# Interface swaps in a nanobody against a Ligilactobacillus HAD superfamily hydrolase

Target hydrolase: MNNLKLMLFDMDGVVFDSETLYFNANRNVAKKLNMSGFNLDYYQQFIGGGDGMMVEQMTQDYGSRDLIEEFMELSRQEVYSLVEMGQLAVKPGVRELVTALREHEIPAIIASSNNLSEVNFFMEHTQTTKLFDDIVTADDVEKTKPAPDIFLKAWQKGGQPNKEHTLILEDSLNGVKAANNAQIPVVMIPDYIQPNDYVKRHTVQVLENMYVLKKFLQI

Starting nanobody: QVQLQESGGGLVQAGGSLRLSCAASGRISSFATMGWYRQAPGKEREFVATILVDIVSYYADSVKGRFTISRDNAKNTVYLQMNSLKPEDTAVYYCAARPPSDSAPGVGPSDMDYWGQGTQVTVSS

Backbone model:
Amino acid sequence: MNNLKLMLFDMDGVVFDSETLYFNANRNVAKKLNMSGFNLDYYQQFIGGGDGMMVEQMTQDYGSRDLIEEFMELSRQEVYSLVEMGQLAVKPGVRELVTALREHEIPAIIASSNNLSEVNFFMEHTQTTKLFDDIVTADDVEKTKPAPDIFLKAWQKGGQPNKEHTLILEDSLNGVKAANNAQIPVVMIPDYIQPNDYVKRHTVQVLENMYVLKKFLQI
Amino acid sequence: QVQLQESGGGLVQAGGSLRLSCAASGRISSFATMGWYRQAPGKEREFVATILVDIVSYYADSVKGRFTISRDNAKNTVYLQMNSLKPEDTAVYYCAARPPSDSAPGVGPSDMDYWGQGTQVTVSS
């Protein structure tokens, strides 16, 4: 028996392969600015940590705040350029899962920590604009994850079915905490960050990918 | 810490119905997998049904279409509605629970951490 009535999707690392995109943009800019030592191992320390930590640590490592501020600005421009060149990928199994949800009349809503303009830009360049039934963005809420606000807003847009019949997909610790704070069940599908003990105890399941999830849901 | 208490077992004629209940007490996650297992005399304990939250349920092939698992998370209670009972369903039925895990969902008895005392179901021909 499947009682699922609503699915809420985190965007980065769940719908889109965003971390690969962000690393490639940063690597290209680092090369242009002659910033040696910027590789994937170095970049990985910043995943999940936010821009402020990245700027502070890189300023210390490279010795120039002005350089790092230029790096960040050019990296934002490079992200848009790479997306325009078709280098943002939809994560495997997402299209199949969302299609199956639609066939079972289960709404799929994106809840993204990004602003609306960035979400729209990603969706337009991946032909996913019509894939999801609705979108909630950082612009719609005052508090960011681990606050539950983004998921509660998406749940409201989804018709407020029983929370126990709603499922959140996440790849991050703060996202899992946000789902727990919303009192909505969450599945983690890891991207770059592996589950810790907290995640293992506070999710319905950790699943390898969307295909395994589709089988798990029996859809 | 976690205690599981089954009820609702008994004697029933073939073709009849029973409803088993399992009340959980103590600290059990609402995300725990809960389920029912059974053991006939001289046989190994076997999987009957599991439920995750109140979203997804799994059944052994031998009970599909006849048995229904459901869960009331507010009461920390899981139920097994058993219809069209057969003599082969005669067994001690155990409630079990497993905390959330990062491994693929296992449904065998060795994958479960907490067990109830069991309730006898006897189906006469």

The site joined the target's N-terminal loop (M1–L4), strand residue L167, the T203–E208 loop and the helix bearing F216 and L217. The binder's CDR2 paired with the N-terminus and covered hydrophobic side chains, while CDR1 and CDR3 met the region around target V204 and Q205.

Both the structures and the effect of each swap on binding were computed, not measured. Numbering is sequential along each chain, not by an antibody scheme, and residues are the binder's unless marked as the target's. The starting nanobody was the first lead.

## Trial 1

The interaction made by the V56N, R98Q, D102M variant was predicted to lose much strength against the current lead. V56 had rested on target L217 and Q218, D102 had formed a salt bridge with target K200, and R98 had been peripheral. No reliable pose emerged, possibly because hydrophobic contact and charge pairing were removed together.

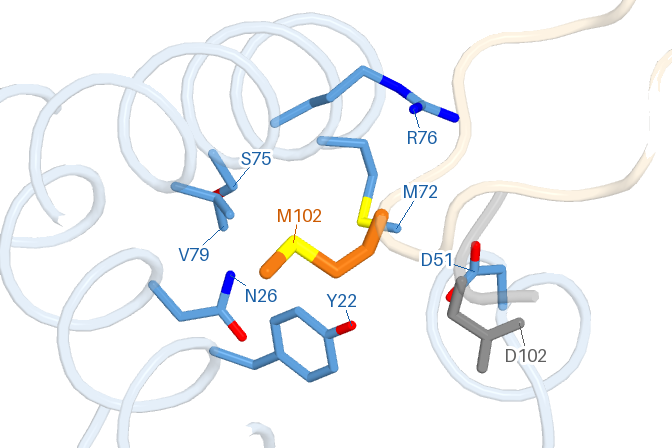
D102M near target Y22, D51 and R76, with the old binder overlaid on the new pose (old side chain gray, new orange, target blue). Here and below, any dashes link polar atoms that lie close in one sampled model; the discussion ignores those that don't recur across predictions.

## Trial 2

S57T, S101A and P105N likely made a far poorer binder than the current lead, with no dependable pose. S57 had hydrogen-bonded to target M1 and Q218, and the S101 backbone to target Q205. P105 had lain against target Q205 and F216, where a flexible, polar asparagine may have substituted poorly for its ring.

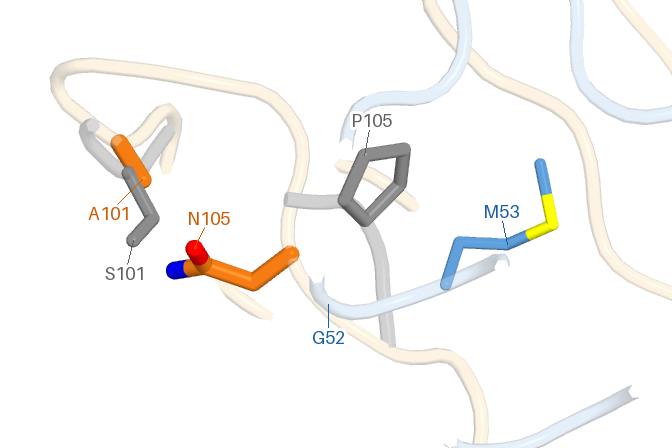
S101A and P105N near target G52 and M53, with the old binder overlaid.

## Trial 3

Given D54N, Y58N and D102R, the model expected greatly diminished binding. D54 had hydrogen-bonded to target N3 and H165, and Y58 to the backbone of target F216. Arginine reversed the charge facing target K200, but with the new pose uncertain, repulsion was only one possible cause.

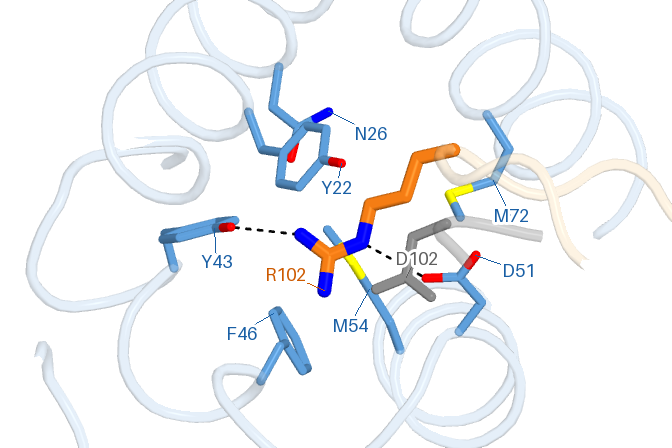
D102R near target Y43, F46 and D51, with the old binder overlaid.

## Trial 4

The V56A, Y58L, P105N variant's modelled interaction was far weaker than the current lead's. The original residues had together covered target F216, L217 and Q218. Smaller or more polar replacements plausibly covered this helix end less well, although the resulting pose could not be trusted.

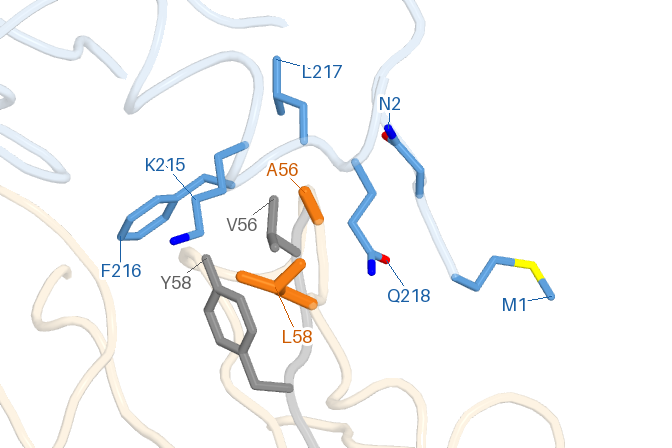
V56A and Y58L near target F216, L217 and Q218.

## Trial 5

With I55Q and S57I, the nanobody was predicted to be a much poorer binder than the current lead. I55 and S57 had paired backbone to backbone with target N3 and M1, respectively, and I55 had nestled against target L4 and L167. Exchanging their polar and hydrophobic characters may have upset this pairing; no clear pose remained.

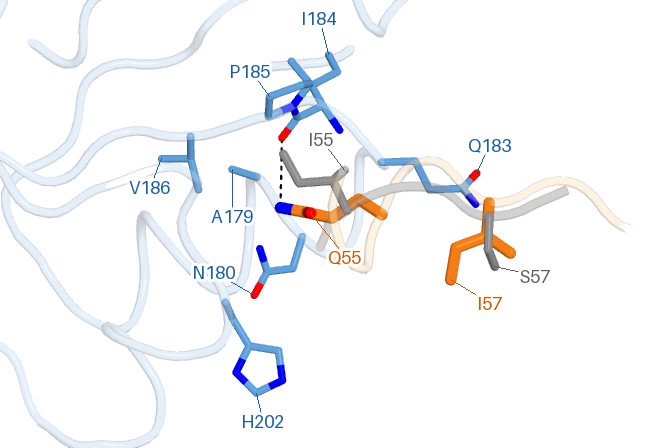
I55Q and S57I near target Q183, P185 and H202, with the old binder overlaid.

## Trial 6

Given I55N, D102T and S103H, binding was expected to fall sharply. The swaps removed a hydrophobic partner for target L4 and L167 and the charge paired with target K200, and enlarged a residue whose backbone had bonded to target Q205. Without a credible pose, their effects could not be traced.

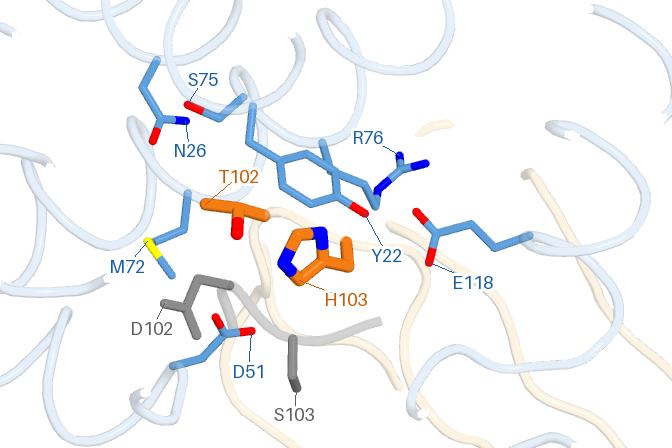
D102T and S103H near target Y22, R76 and E118, with the old binder overlaid.

## Trial 7

The computed interaction of the F31R, L52I, D102F variant lost strength against the current lead. F31 had touched target P185 and H202–V204, and L52 target V204 and F216. Altered packing or loss of the salt bridge to target K200 could have contributed, but the variant's placement was uncertain.

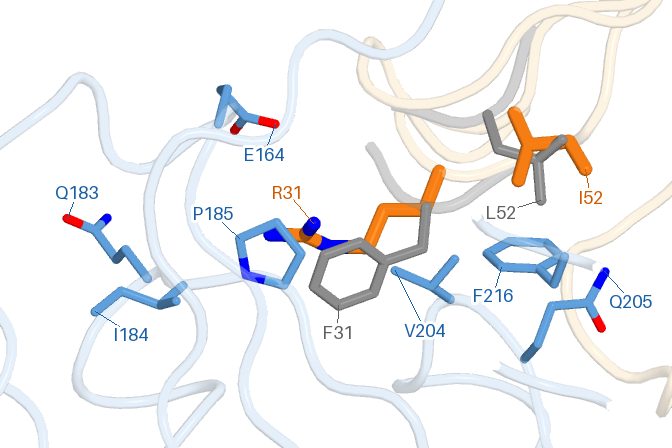
F31R and L52I near target P185, V204 and F216.

## Trial 8

S101E and A104L gave a binder predicted to be on par with the current lead. Position 101 lost its backbone hydrogen bond to target Q205 and only grazed target K200. L104 reached target L207 and V212, beyond alanine's range, and V56 gained contact with target F216. Gains and losses may have cancelled, and neither swap was kept.

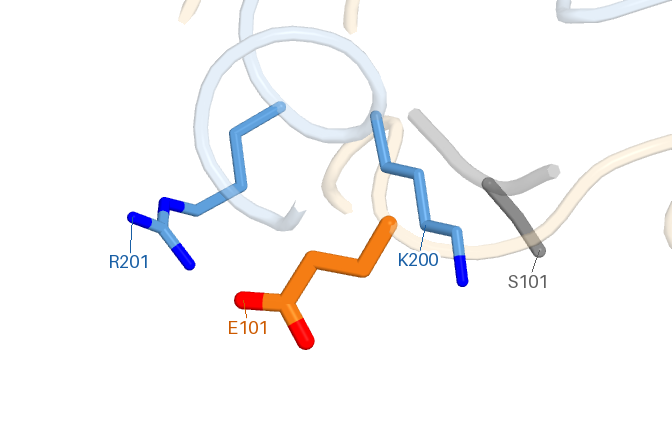
S101E near target K200 and R201.

## Trial 9

Given L52W, D54S and P100K, the model expected improved binding, and this variant became the current lead. Whereas L52 had touched target V204 and F216, W52 spanned target L167, V187, F216 and L217 and hydrogen-bonded to target Q205. A broad indole with one polar NH suits such a hydrophobic patch with a polar rim.

P100 had leaned on target R201; K100 instead bonded to the backbone of target K200 and T203. The backbones of K100 and D102 also engaged target Q205. These gains apparently outweighed the hydrogen bonds lost at position 54 and, as the pose shifted, most of F31's packing. No swap was tested alone.

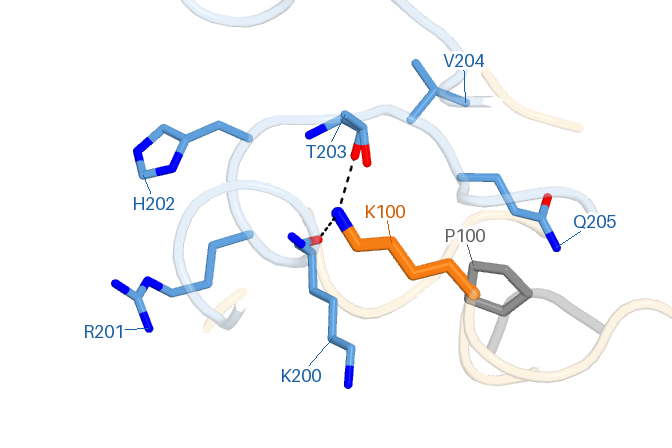
P100K near target K200, T203 and Q205, with the old binder overlaid.

## Trial 10

The V53A, Y58R variant's interaction was predicted to gain strength over the current lead, which it replaced. Position 53 still touched target V204, and position 58 target Q218. A32 newly met target V204, perhaps given room by the smaller A53, but the contacts otherwise explained little.

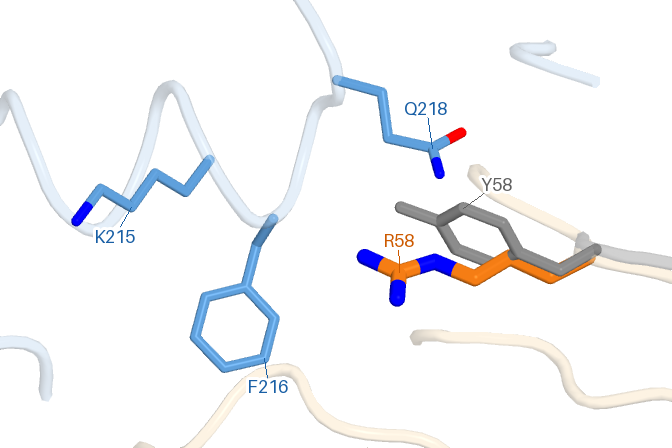
Y58R near target K215, F216 and Q218.

## Trial 11

S54T and A104F yielded a binder predicted to be poorer than the current lead. Both positions had been marginal; T54 now hydrogen-bonded to target E164, and F104 lay against target K215 and F216. However, A32 left target V204 and the K100 backbone released target Q205, suggesting that the added contacts came at the expense of fit elsewhere.

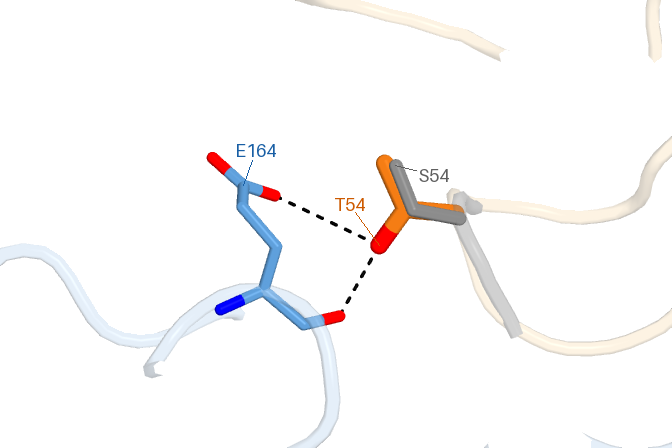
S54T beside target E164.

## Trial 12

Given K100Y and D102Q, expected binding was diminished. Y100 rested on target K200, and Q102 on target V206 and L207. Lysine's hydrogen bonds to the backbone of target R201 and T203 disappeared, as did both positions' backbone bonds to target Q205. Packing seemingly did not compensate for these polar links.

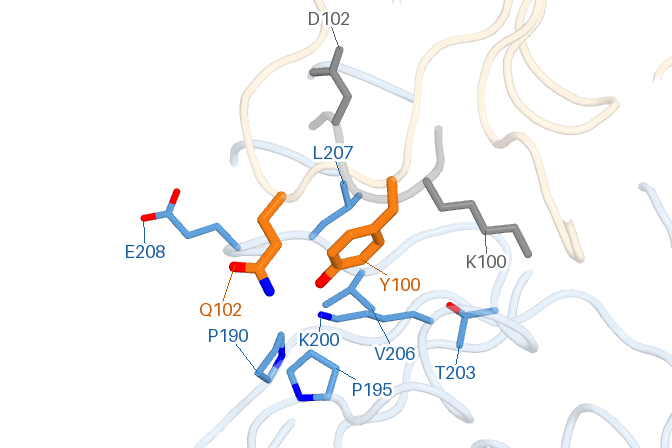
K100Y and D102Q near target K200, V206 and L207.

## Trial 13

The modelled interaction of the W52I, I55S, K100D variant fell far below the current lead's, leaving no convincing pose. Both side chains that had covered target L167 shrank. Aspartate also could not replace lysine as a hydrogen-bond donor to the target's backbone carbonyls, so any of the three might have contributed.

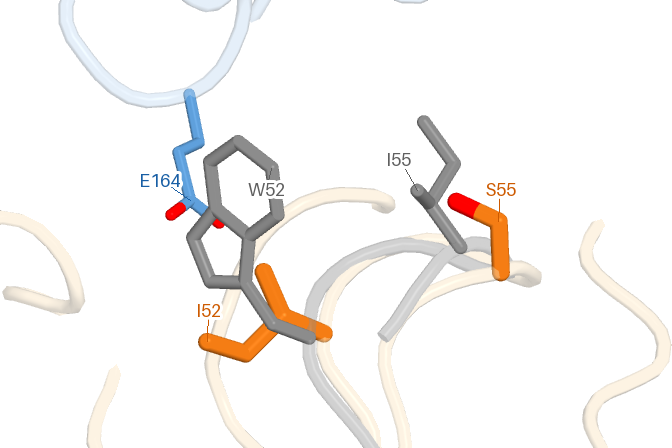
W52I and I55S near target E164, with the old binder overlaid.

## Trial 14

P99R, S101K and D102E produced a binder predicted to be better than the current lead, and all were carried forward. Position 99 made no lasting contact before or after. The previously unengaged position 101 bonded through its backbone to target Q205, while positions 100 and 102 gave up that link and K100 released target R201.

E102 lay along target V206–E208 and paired backbone to backbone with target E208. Because that partner is also acidic, any benefit probably came from length and backbone placement rather than charge.

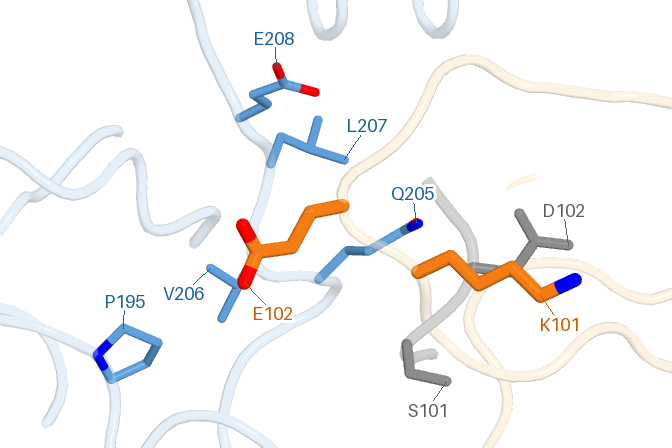
D102E and S101K near target Q205–E208, with the old binder overlaid.

## Trial 15

Given W52L, V56L and P105R, the model expected severely diminished binding and settled on no firm pose. The replaced residues had together covered target K215–Q218, with W52 also reaching target L167 and V187. Leucine at 52 had supported a pose in the starting design, so that reversal may not explain the whole loss.

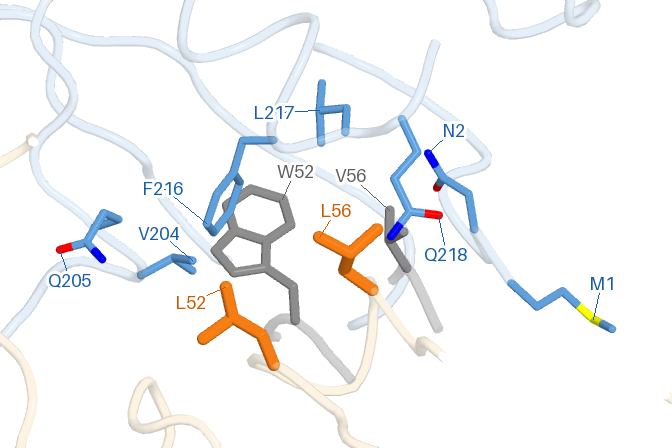
W52L and V56L near target V204, F216 and L217.

## Trial 16

The V56Y, E102D, S103N variant's predicted interaction weakened greatly against the current lead, and its pose was unreliable. Tyrosine may have crowded target L217 and Q218, while aspartate shortened the side chain lying along target V206–E208. Earlier leads had tolerated D102, however, and S103 had only brushed the target.

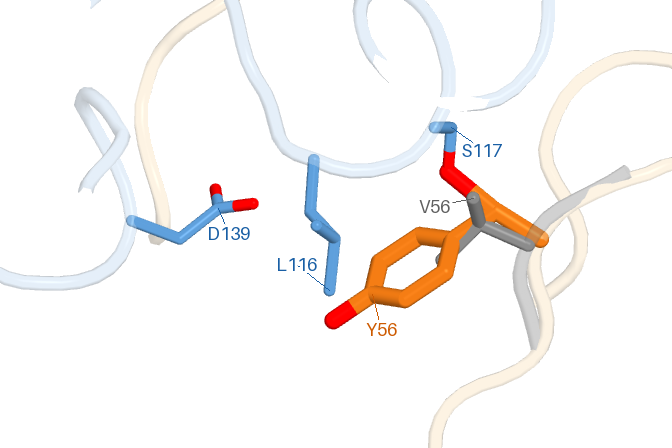
V56Y near target L116, S117 and D139, with the old binder overlaid.

## Trial 17

W52P, E102R and P105T made what was computed to be a far poorer binder than the current lead. Proline removed the indole's broad packing and could have distorted CDR2. The other swaps altered residues resting on target V206–E208, K215 and F216, and no trustworthy pose distinguished these causes.

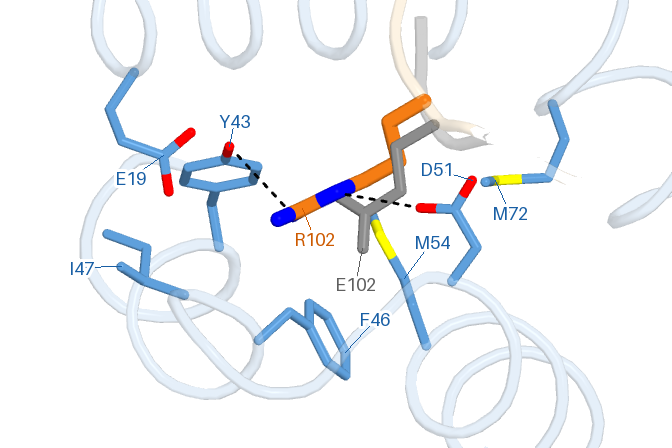
E102R near target E19, F46 and D51, with the old binder overlaid.

## Final design and target preferences

The best design came from trial 14 and was predicted to bind far better than the start, with a confidently modelled interface. It carried L52W, V53A, D54S, Y58R, P99R, P100K, S101K and D102E.

Final nanobody: QVQLQESGGGLVQAGGSLRLSCAASGRISSFATMGWYRQAPGKEREFVATIWASIVSRYADSVKGRFTISRDNAKNTVYLQMNSLKPEDTAVYYCAARRKKESAPGVGPSDMDYWGQGTQVTVSS

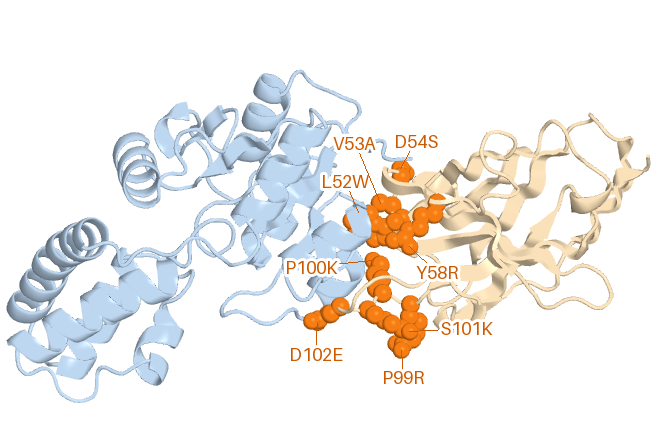
The final complex, with the target pale blue, the binder pale orange and side chains changed from the start as orange spheres.

Because swaps always came in groups, preferences at single positions remain inferences. In CDR2, the predictions favored a large aromatic at 52 over target L167, V187, F216 and L217, with a small residue at 53 beside target V204. They also favored hydrophobic I55 and small, polar S57 for backbone pairing with the target's N-terminus, compact V56 against target L217, and a long side chain at 58 along target Q218.

In CDR3, they favored lysine at 100 donating hydrogen bonds to the target backbone, a backbone link to target Q205, glutamate at 102 along target V206–E208, and proline at 105 against target F216. They disfavored combinations that made 55 polar, replaced V56 or P105, shrank W52 or removed K100, as well as added bulk that gained peripheral contacts while loosening those at target V204 and Q205.